# Mutating a minibinder against a DUF3224 family protein

The target is a DUF3224 family protein from Nitrososphaeraceae: MDSTFATINTNSLDSEAIDLGDPFFVQQYQADVEKPKTINMSVTGSFTGRGILNGTVTISVEGNATETLRNNETSYLQGTAKYVTDSGDGVASYKFEAIGTYNPDGTFESRGSAVFNDGATGELSPLSNTVGIYKDRVDSSGNSTFLMWHWK

The starting binder is: SEEELEELEEELEELEDKEETARNAIKAMKEYGLPEEQIEKVEKFLKKVLSRKSEVKKKIKELQ

This is the structural model for those sequences.
């Protein structure tokens, strides 16, 4: 029955609008704000941070990102991230992909997707095989914020 | 006891980290412009952390 998924979408496009609700993850971190110098050059780096999942669970984040400059203001971002709860029992990871923009005021903003791998554990097990969408902003001093919503 | 004091001091450090993480998250959500009711979950978490932190500080003082 190849139409099973189609039957749940018999409503008009307006009634199928995506509702993101609240962000499920909020992170703040310190980042270096350094634009790649050459169009089509890639720069790879690692990152760490701290955040809160669902308003109650503190998370350590680590990962890596590759930034490729596409033009004077636009970069393509891809990488991986790992979440670990303070107890160590909860572990989740994802691959991400995004487009980022260097603004004239020296800030950098990106929007992307996170695709969570199978096998998340503990308190993070509900993240297994889920999709998130995120927004990230790095101000001119390197103060960075990251918000992620479930794509429901 | 000395062991009890060490355990409380370790808990205090953990609570200070949770407080900082919560305050940073609240700041980020406010700067993004999220409605207050969306921020409320993290504010409630922060209140719990601050309450436990006060209790732990009192117990440490009583043991010194």
């Amino acid at each position: 029955m190849d139409s099973t998924f189609a039957t749940i979408n018999t409503n008009s496009l307006d009634s199928e609008a995506i509702d993101l609700g609240d962000p499920f993850f909020v992170q703040q971190y310190q980042a270096d704000v350094e634009k790649p110098k050459t169009i089509n050059m890639s720069v790879t780096g690692s990152f760490t941070g701290r955040g809160i999942l669902n308003g109650t669970v503190t998370i350590s984040v680590e990962g890596n990102a590759t930034e490729t400059l596409r033009n004077n203001e636009t970069s393509y971002l891809q990488g991986t991230a790992k979440y670990v709860t303070d107890s160590g029992d909860g572990v989740a990871s994802y691959k991400f992909e995004a487009i980022g923009t260097y603004n004239p005021d020296g800030t950098f903003e990106s929007r992307g997707s996170a695709v969570f791998n199978d096998g998340a554990t503990g308190e993070l097990s509900p993240l297994s095989n889920t999709v998130g969408i995120y927004k990230d902003r790095v101000d001119s001093s390197g103060n960075s914020t990251f918000l992620m919503w479930h794509w429901k | 006891s000395e062991e009890e004091l060490e355990e409380l001091e370790e808990e205090l450090e953990e609570l200070e980290d949770k407080e900082e993480t919560a305050r940073n998250a609240i700041k980020a959500m406010k700067e993004y412009g999220l409605p207050e009711e969306q921020i409320e979950k993290v504010e409630k978490f922060l209140k719990k952390v601050l309450s436990r932190k006060s209790e732990v500080k009192k117990k440490i003082k009583e043991l010194q």

Every structure and outcome here is a prediction, with no affinity measurements behind it.

## Methionine 29 to phenylalanine, lysine 41 to glycine

The binder's first-helix Met29 rests on target Val26, and its second-helix Lys41 on target Gly55. What if one becomes aromatic and the other loses its side chain? The variant is far inferior by the score to the starting design, our reference, and has no reliable pose. The ring may fit poorly, or glycine may loosen the helix.

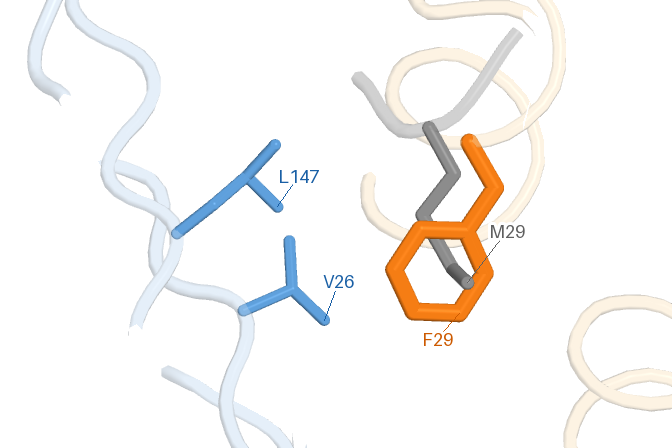
Methionine 29 to phenylalanine near target Val26 and Leu147, with the old side chain gray, the new orange and target residues blue. Here and below, any dashes link polar atoms that lie close in one sampled model; the text counts only contacts that most of the models share.

## Tyrosine 32 to lysine, phenylalanine 45 to arginine

First-helix Tyr32 contacts the target's Lys135, Leu147 and Trp149, while second-helix Phe45 covers its Ile52, Thr56 and Thr58. Can positive charges replace both rings? Predicted affinity falls steeply, leaving the binder's placement uncertain. Burying arginine against Ile52 could be costly, though the pairing prevents assigning blame.

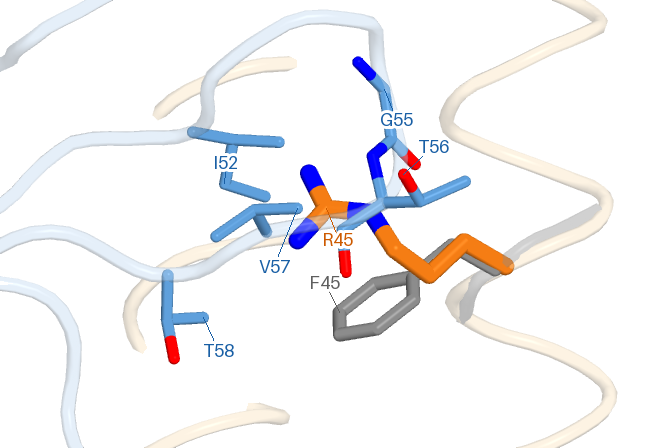
Phenylalanine 45 to arginine, overlaid on the earlier pose, with target Ile52, Thr56 and Thr58.

## Methionine 29 to valine, leucine 34 to tryptophan

Met29 meets target Val26, and Leu34, in the binder's loop, meets target Pro23. How does shrinking one and enlarging the other fare? The predicted effect is strongly negative, and no convincing complex emerges. Valine may fall short, or tryptophan crowd the loop.

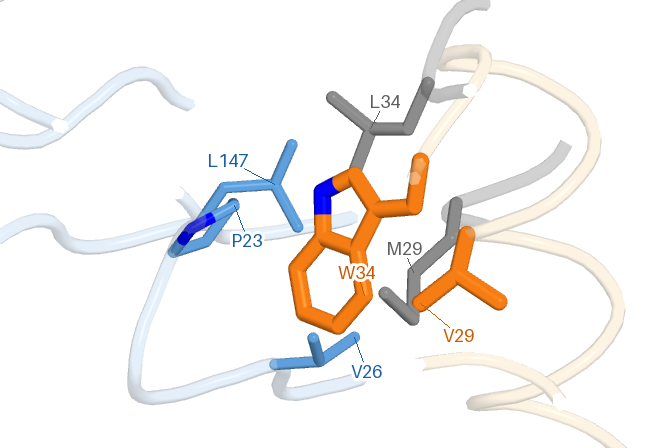
Methionine 29 to valine and leucine 34 to tryptophan, with target Pro23, Val26 and Leu147.

## Alanine 28 to phenylalanine, phenylalanine 45 to tyrosine

The binder's first-helix Ala28 touches target Thr145, and Phe45 lies over target Ile52. Is there room for an extra ring and a hydroxyl? Predicted affinity falls sharply, without a dependable pose. Either addition might overfill a close contact.

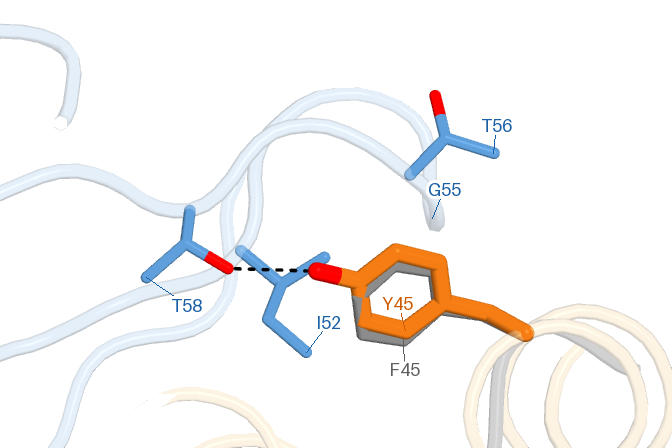
Phenylalanine 45 to tyrosine, with target Ile52, Gly55, Thr56 and Thr58.

## Alanine 25 to leucine, tyrosine 32 to histidine

First-helix Ala25 sits against target Val26, while Tyr32 reaches target Leu147 and Trp149. What do a larger aliphatic group and a smaller ring bring? This variant is much inferior by the score, its docking unresolved. Leucine could hold the helix away from the target's strand.

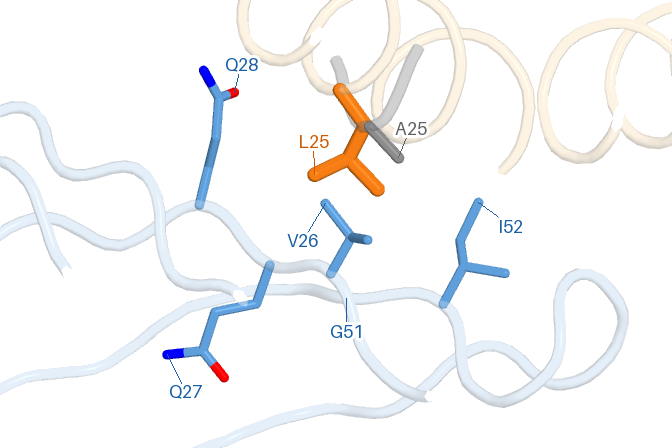
Alanine 25 to leucine, with target Val26, Gln28 and Ile52.

## Tyrosine 32 to phenylalanine, leucine 34 to phenylalanine

Tyr32 contacts target Lys135, Leu147 and Trp149, and Leu34 contacts target Pro23. Would two phenylalanines suit this patch? Predicted affinity falls. Phe32 now meets the target's Arg137, Thr145 and Leu147, and Phe34 adds its Val26 and Leu147. Binder Lys18 gains a salt bridge to target Asp86, while binder Gln38 moves its hydrogen bond from target Asp22 to the Pro23 backbone. These contacts do not explain the decline.

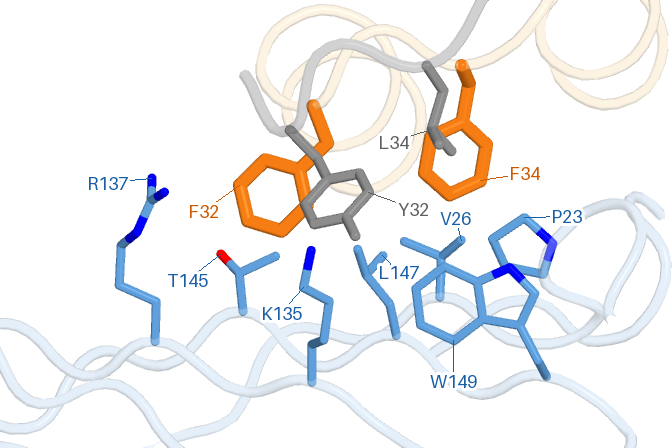
Tyrosine 32 and leucine 34 to phenylalanine, with target Pro23, Val26, Arg137 and Leu147.

## Aspartate 17 to serine, alanine 22 to lysine

In the binder's first helix, Asp17 grazes target Arg50 and Ala22 has no consistent partner. Do such positions matter? The predicted effect is heavily negative, and the pose becomes unreliable. Contacts offer little explanation, though lysine might disturb the binder's own packing.

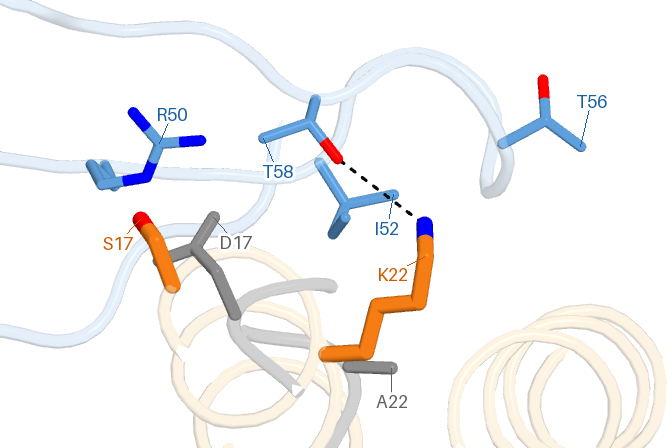
Aspartate 17 to serine and alanine 22 to lysine, with target Arg50, Ile52 and Thr58.

## Alanine 22 to leucine, methionine 29 to leucine

Binder Ala22 makes no lasting target contact, whereas Met29 leans on target Val26. What happens with leucine at both? Predicted affinity falls a long way, with no trustworthy arrangement. Position 22 may need to stay small, or position 29 unbranched.

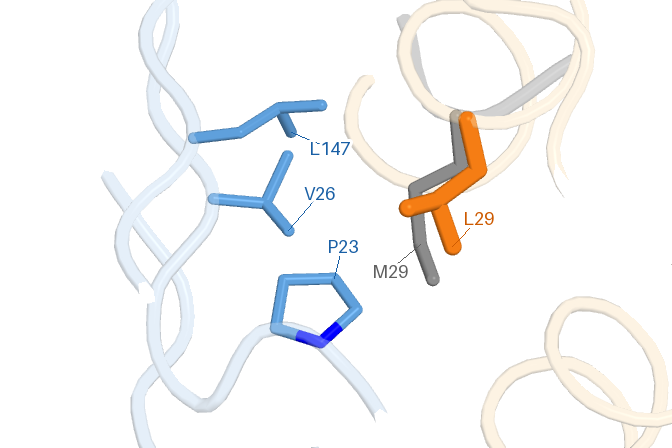
Methionine 29 to leucine, with target Pro23, Val26 and Leu147.

## Aspartate 17 to tyrosine, leucine 34 to methionine

Asp17 only brushes target Arg50, and Leu34 rests on target Pro23. What comes of longer side chains? The variant is inferior by the score. Tyr17 lies against the target's Arg50 and Asp86 and hydrogen-bonds to its Ser60, while Met34 keeps Pro23 and adds Leu147. The added contacts leave this result unexplained.

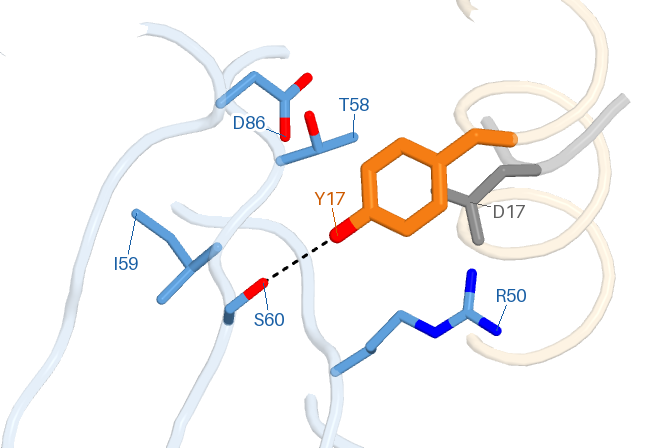
Aspartate 17 to tyrosine, with target Arg50, Ser60 and Asp86.

## Lysine 18 to glutamate, leucine 34 to glutamate

First-helix Lys18 touches target Thr58, and Leu34 touches target Pro23. How are two acids received? The predicted effect is severely negative, and the binder finds no clear placement. The target's Asp86 and Asp22 may repel them.

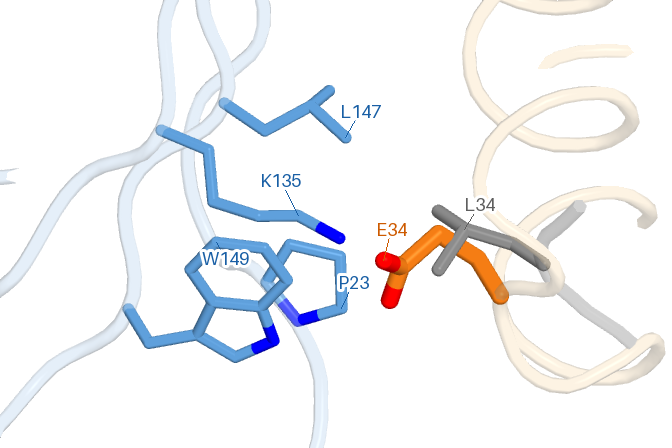
Leucine 34 to glutamate, with target Pro23, Lys135, Leu147 and Trp149.

## Methionine 29 to alanine, lysine 41 to asparagine

Met29 covers target Val26, and Lys41 lies along target Gly55. Can shorter residues serve? By the score the variant is far inferior, with no credible pose. Both contacts may depend on long, flexible side chains.

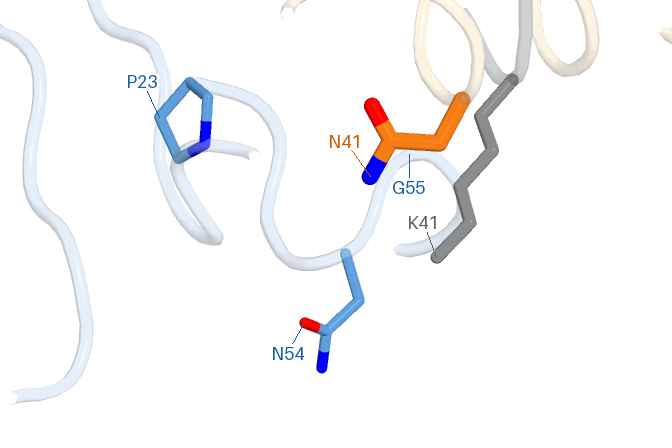
Lysine 41 to asparagine, with target Pro23, Asn54 and Gly55.

## Lysine 18 to histidine, phenylalanine 45 to tyrosine

Lys18 and Phe45 both contact target Thr58. Would more polar rings suit that threonine? Predicted affinity falls markedly, and the pose is doubtful. Tyr45 is again a suspect, since its hydroxyl could be buried without a partner, but histidine may contribute.

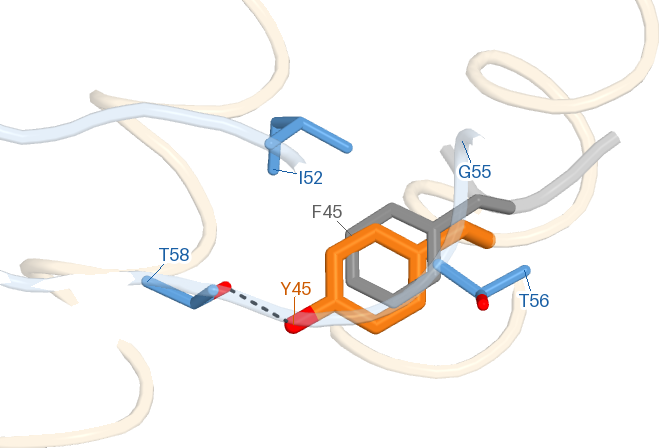
Phenylalanine 45 to tyrosine beside target Ile52, Thr56 and Thr58.

## Glutamate 14 to methionine, tyrosine 32 to lysine

First-helix Glu14 has no regular target contact, while Tyr32 meets target Lys135, Leu147 and Trp149. What follows from removing an acid and adding a base? Predicted affinity rises, and this variant becomes the reference, carrying both mutations forward.

Met14 grazes target Asp86, and Lys32 only skims target Arg137 and Leu147. Binder Lys18 gains a hydrogen bond to target Thr58 and a salt bridge to Asp86. Binder Pro35 now touches target Asp22, which loses its hydrogen bond from binder Gln38. Removing an acid near Asp86 may relieve repulsion, though neither mutation is isolated. Lys32 is evidently tolerable here, casting suspicion on its earlier partner, Arg45.

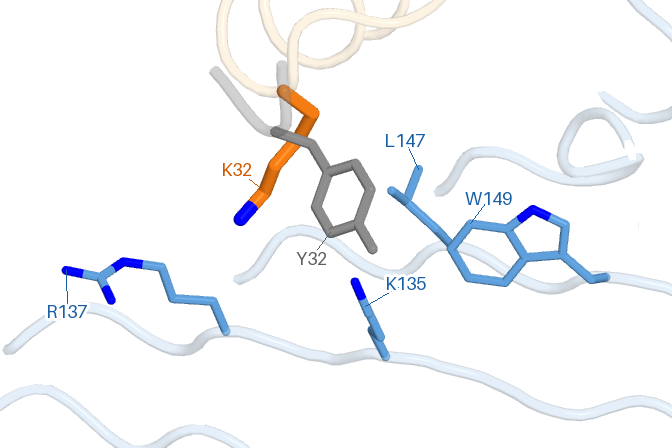
Tyrosine 32 to lysine, with target Lys135, Arg137, Leu147 and Trp149.

## Leucine 34 to arginine, phenylalanine 45 to tyrosine

Leu34 contacts target Pro23, and Phe45 the target surface around Ile52. Does this reference accept more polarity there? The predicted effect is strongly negative, with no settled complex. Both sites plausibly prefer nonpolar groups.

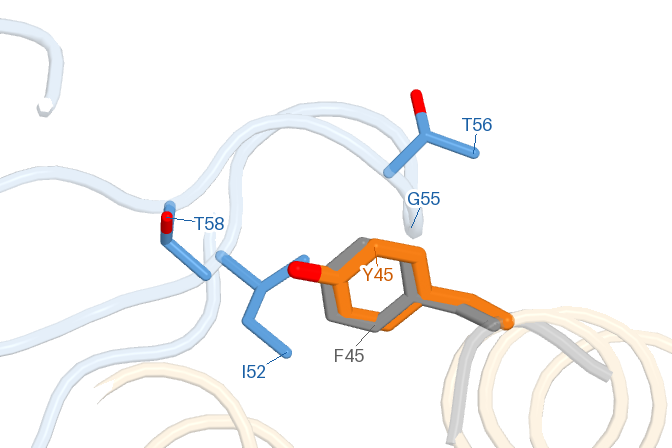
Phenylalanine 45 to tyrosine, superimposed on the earlier pose, with target Ile52, Thr56 and Thr58.

## Lysine 32 to methionine, phenylalanine 45 to leucine

Lys32 skims target Arg137 and Leu147, while Phe45 spans target Ile52, Thr56 and Thr58. Can nonaromatic, nonpolar residues do these jobs? Predicted affinity falls. Met32 nestles against target Thr145 and Leu147, but Leu45 keeps only Ile52 and Thr56, and binder Lys18 loses its hydrogen bond to Thr58. Poorer coverage of Thr58 is a likely cost.

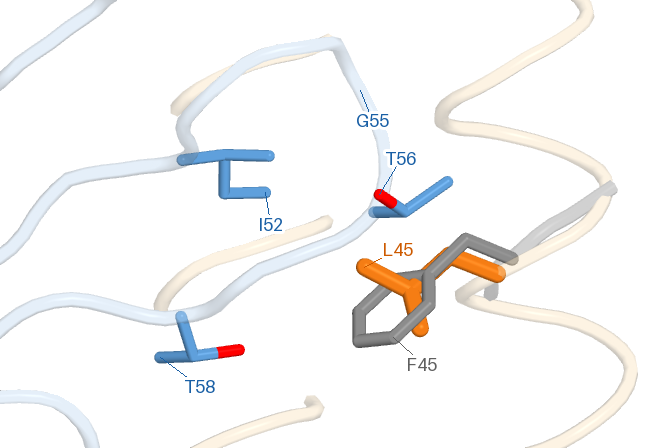
Phenylalanine 45 to leucine, with target Ile52, Thr56 and Thr58.

## Glutamine 38 to aspartate, phenylalanine 45 to tyrosine

Second-helix Gln38 touches target Asp22 and Pro23, hydrogen-bonding to the proline's backbone, and Phe45 covers target Ile52. What do an acid and a hydroxyl do here? The variant is greatly inferior by the score and lacks a reliable pose. Asp38 could repel Asp22, and the recurring Tyr45 remains suspect.

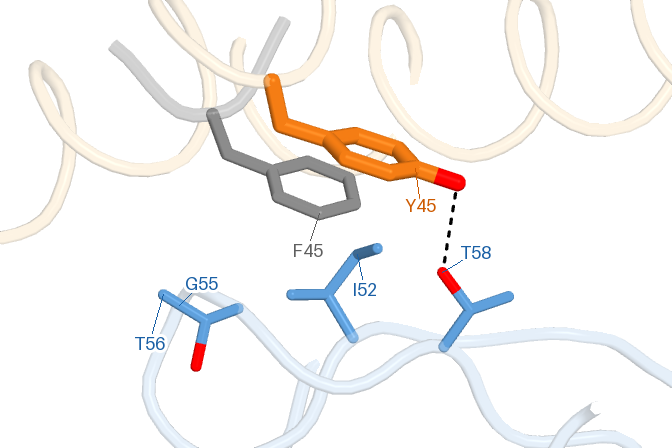
Phenylalanine 45 to tyrosine near target Ile52, Gly55 and Thr58.

## Asparagine 24 to glutamate, lysine 41 to isoleucine

First-helix Asn24 meets target Gln28, while Lys41 lies on target Gly55 and hydrogen-bonds to the Asn54 backbone. How does moving charge between these sites fare? Predicted affinity falls steeply, and the docking is uncertain. Isoleucine cannot supply that side-chain hydrogen bond, which may explain part of the loss.

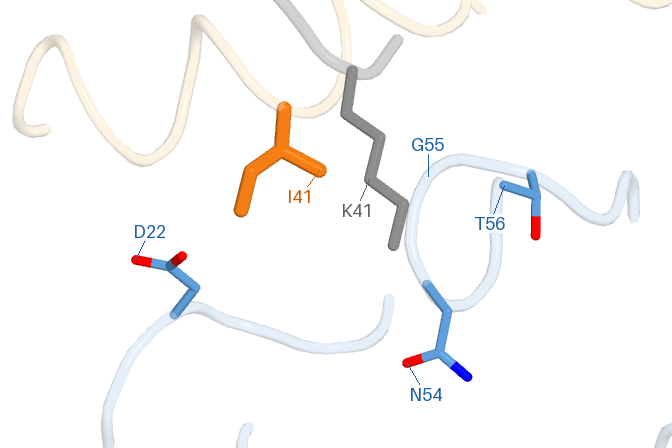
Lysine 41 to isoleucine, with target Asp22, Asn54 and Gly55.

## Aspartate 17 to leucine, lysine 59 to methionine

Asp17 grazes target Arg50, and second-helix Lys59 has no stable target partner. What if both lose their charges? The variant is superior by the score and becomes the reference, with both mutations kept.

Leu17 settles against Arg50, while Met59 still makes no steady contact. Binder Lys41 adds packing on target Asn54, although Lys18 loses its hydrogen bond to target Thr58 and salt bridge to Asp86. Leucine may suit both the helix and arginine's hydrocarbon stem, but Met59 could share the credit.

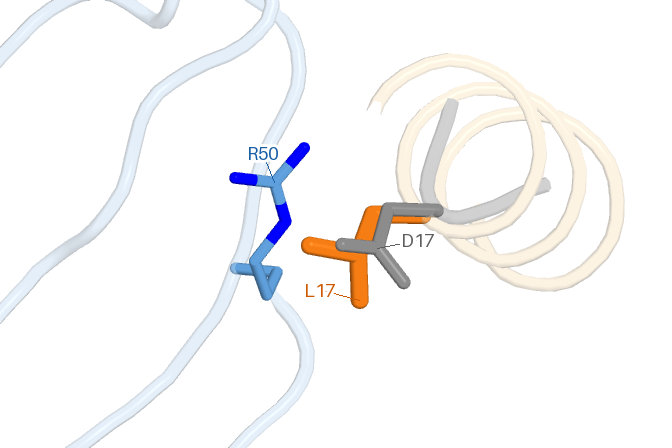
Aspartate 17 to leucine beside target Arg50.

## Glutamine 38 to tryptophan, valine 42 to tyrosine

Gln38 contacts target Asp22 and hydrogen-bonds to the Pro23 backbone, while second-helix Val42 lightly touches target Ile52 and Gly55. How do two large rings fit? The predicted effect is strongly negative.

Trp38 covers target Gly21, Asp22 and Pro23. Tyr42 takes over the backbone hydrogen bond and meets target Val26, Ile52 and Gly55. Binder Lys18 regains its polar bonds but loses packing on target Asp86, and binder Thr21 reaches Ile52. However, the binder's Leu34 and Pro35 lose hold of target Pro23 and Asp22, suggesting that the rings displace the loop.

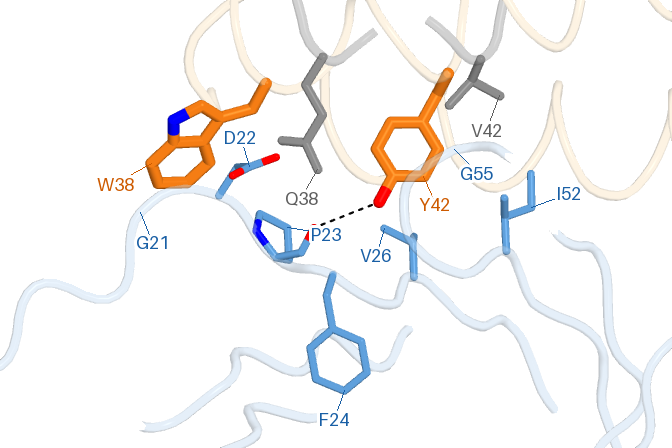
Glutamine 38 to tryptophan and valine 42 to tyrosine, with target Asp22, Pro23, Val26 and Ile52.

## What this target wants from a binder

The best design carries Met14, Leu17, Lys32 and Met59, and is far superior to the start by the score, with a confidently modelled interface: SEEELEELEEELEMLELKEETARNAIKAMKEKGLPEEQIEKVEKFLKKVLSRKSEVKKMIKELQ

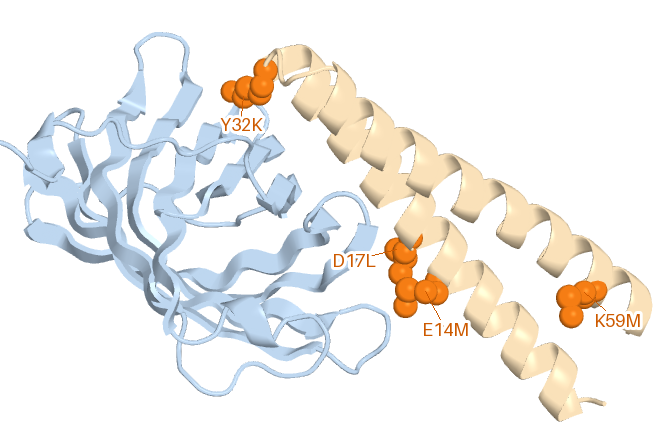
The final complex, with the target pale blue, the binder pale orange and side chains differing from the start as orange spheres.

The predictions favor phenylalanine at binder position 45, spanning target Ile52, Thr56 and Thr58, with small Ala25 and flexible Met29 against target Val26. Along the target's loops, they favor Leu34 on Pro23, Pro35 on Asp22, and Gln38 and Lys41 donating hydrogen bonds to the backbones of Pro23 and Asn54.

On the first helix, they favor nonpolar Met14 and Leu17 beside target Asp86 and Arg50, with Lys18 against Thr58 and Asp86, Thr21 hydrogen-bonding to Arg50, and Asn24 on Gln28. Position 32 need not be aromatic, although its lysine sits near the like charge of target Arg137.

The predictions argue against polar groups at binder position 45, charges at 34, extra bulk at 22, 25, 28, 38 and 42, and acids facing the target's aspartates. Because mutations always come in pairs, each preference is an inference, and more contacts alone do not ensure higher predicted affinity.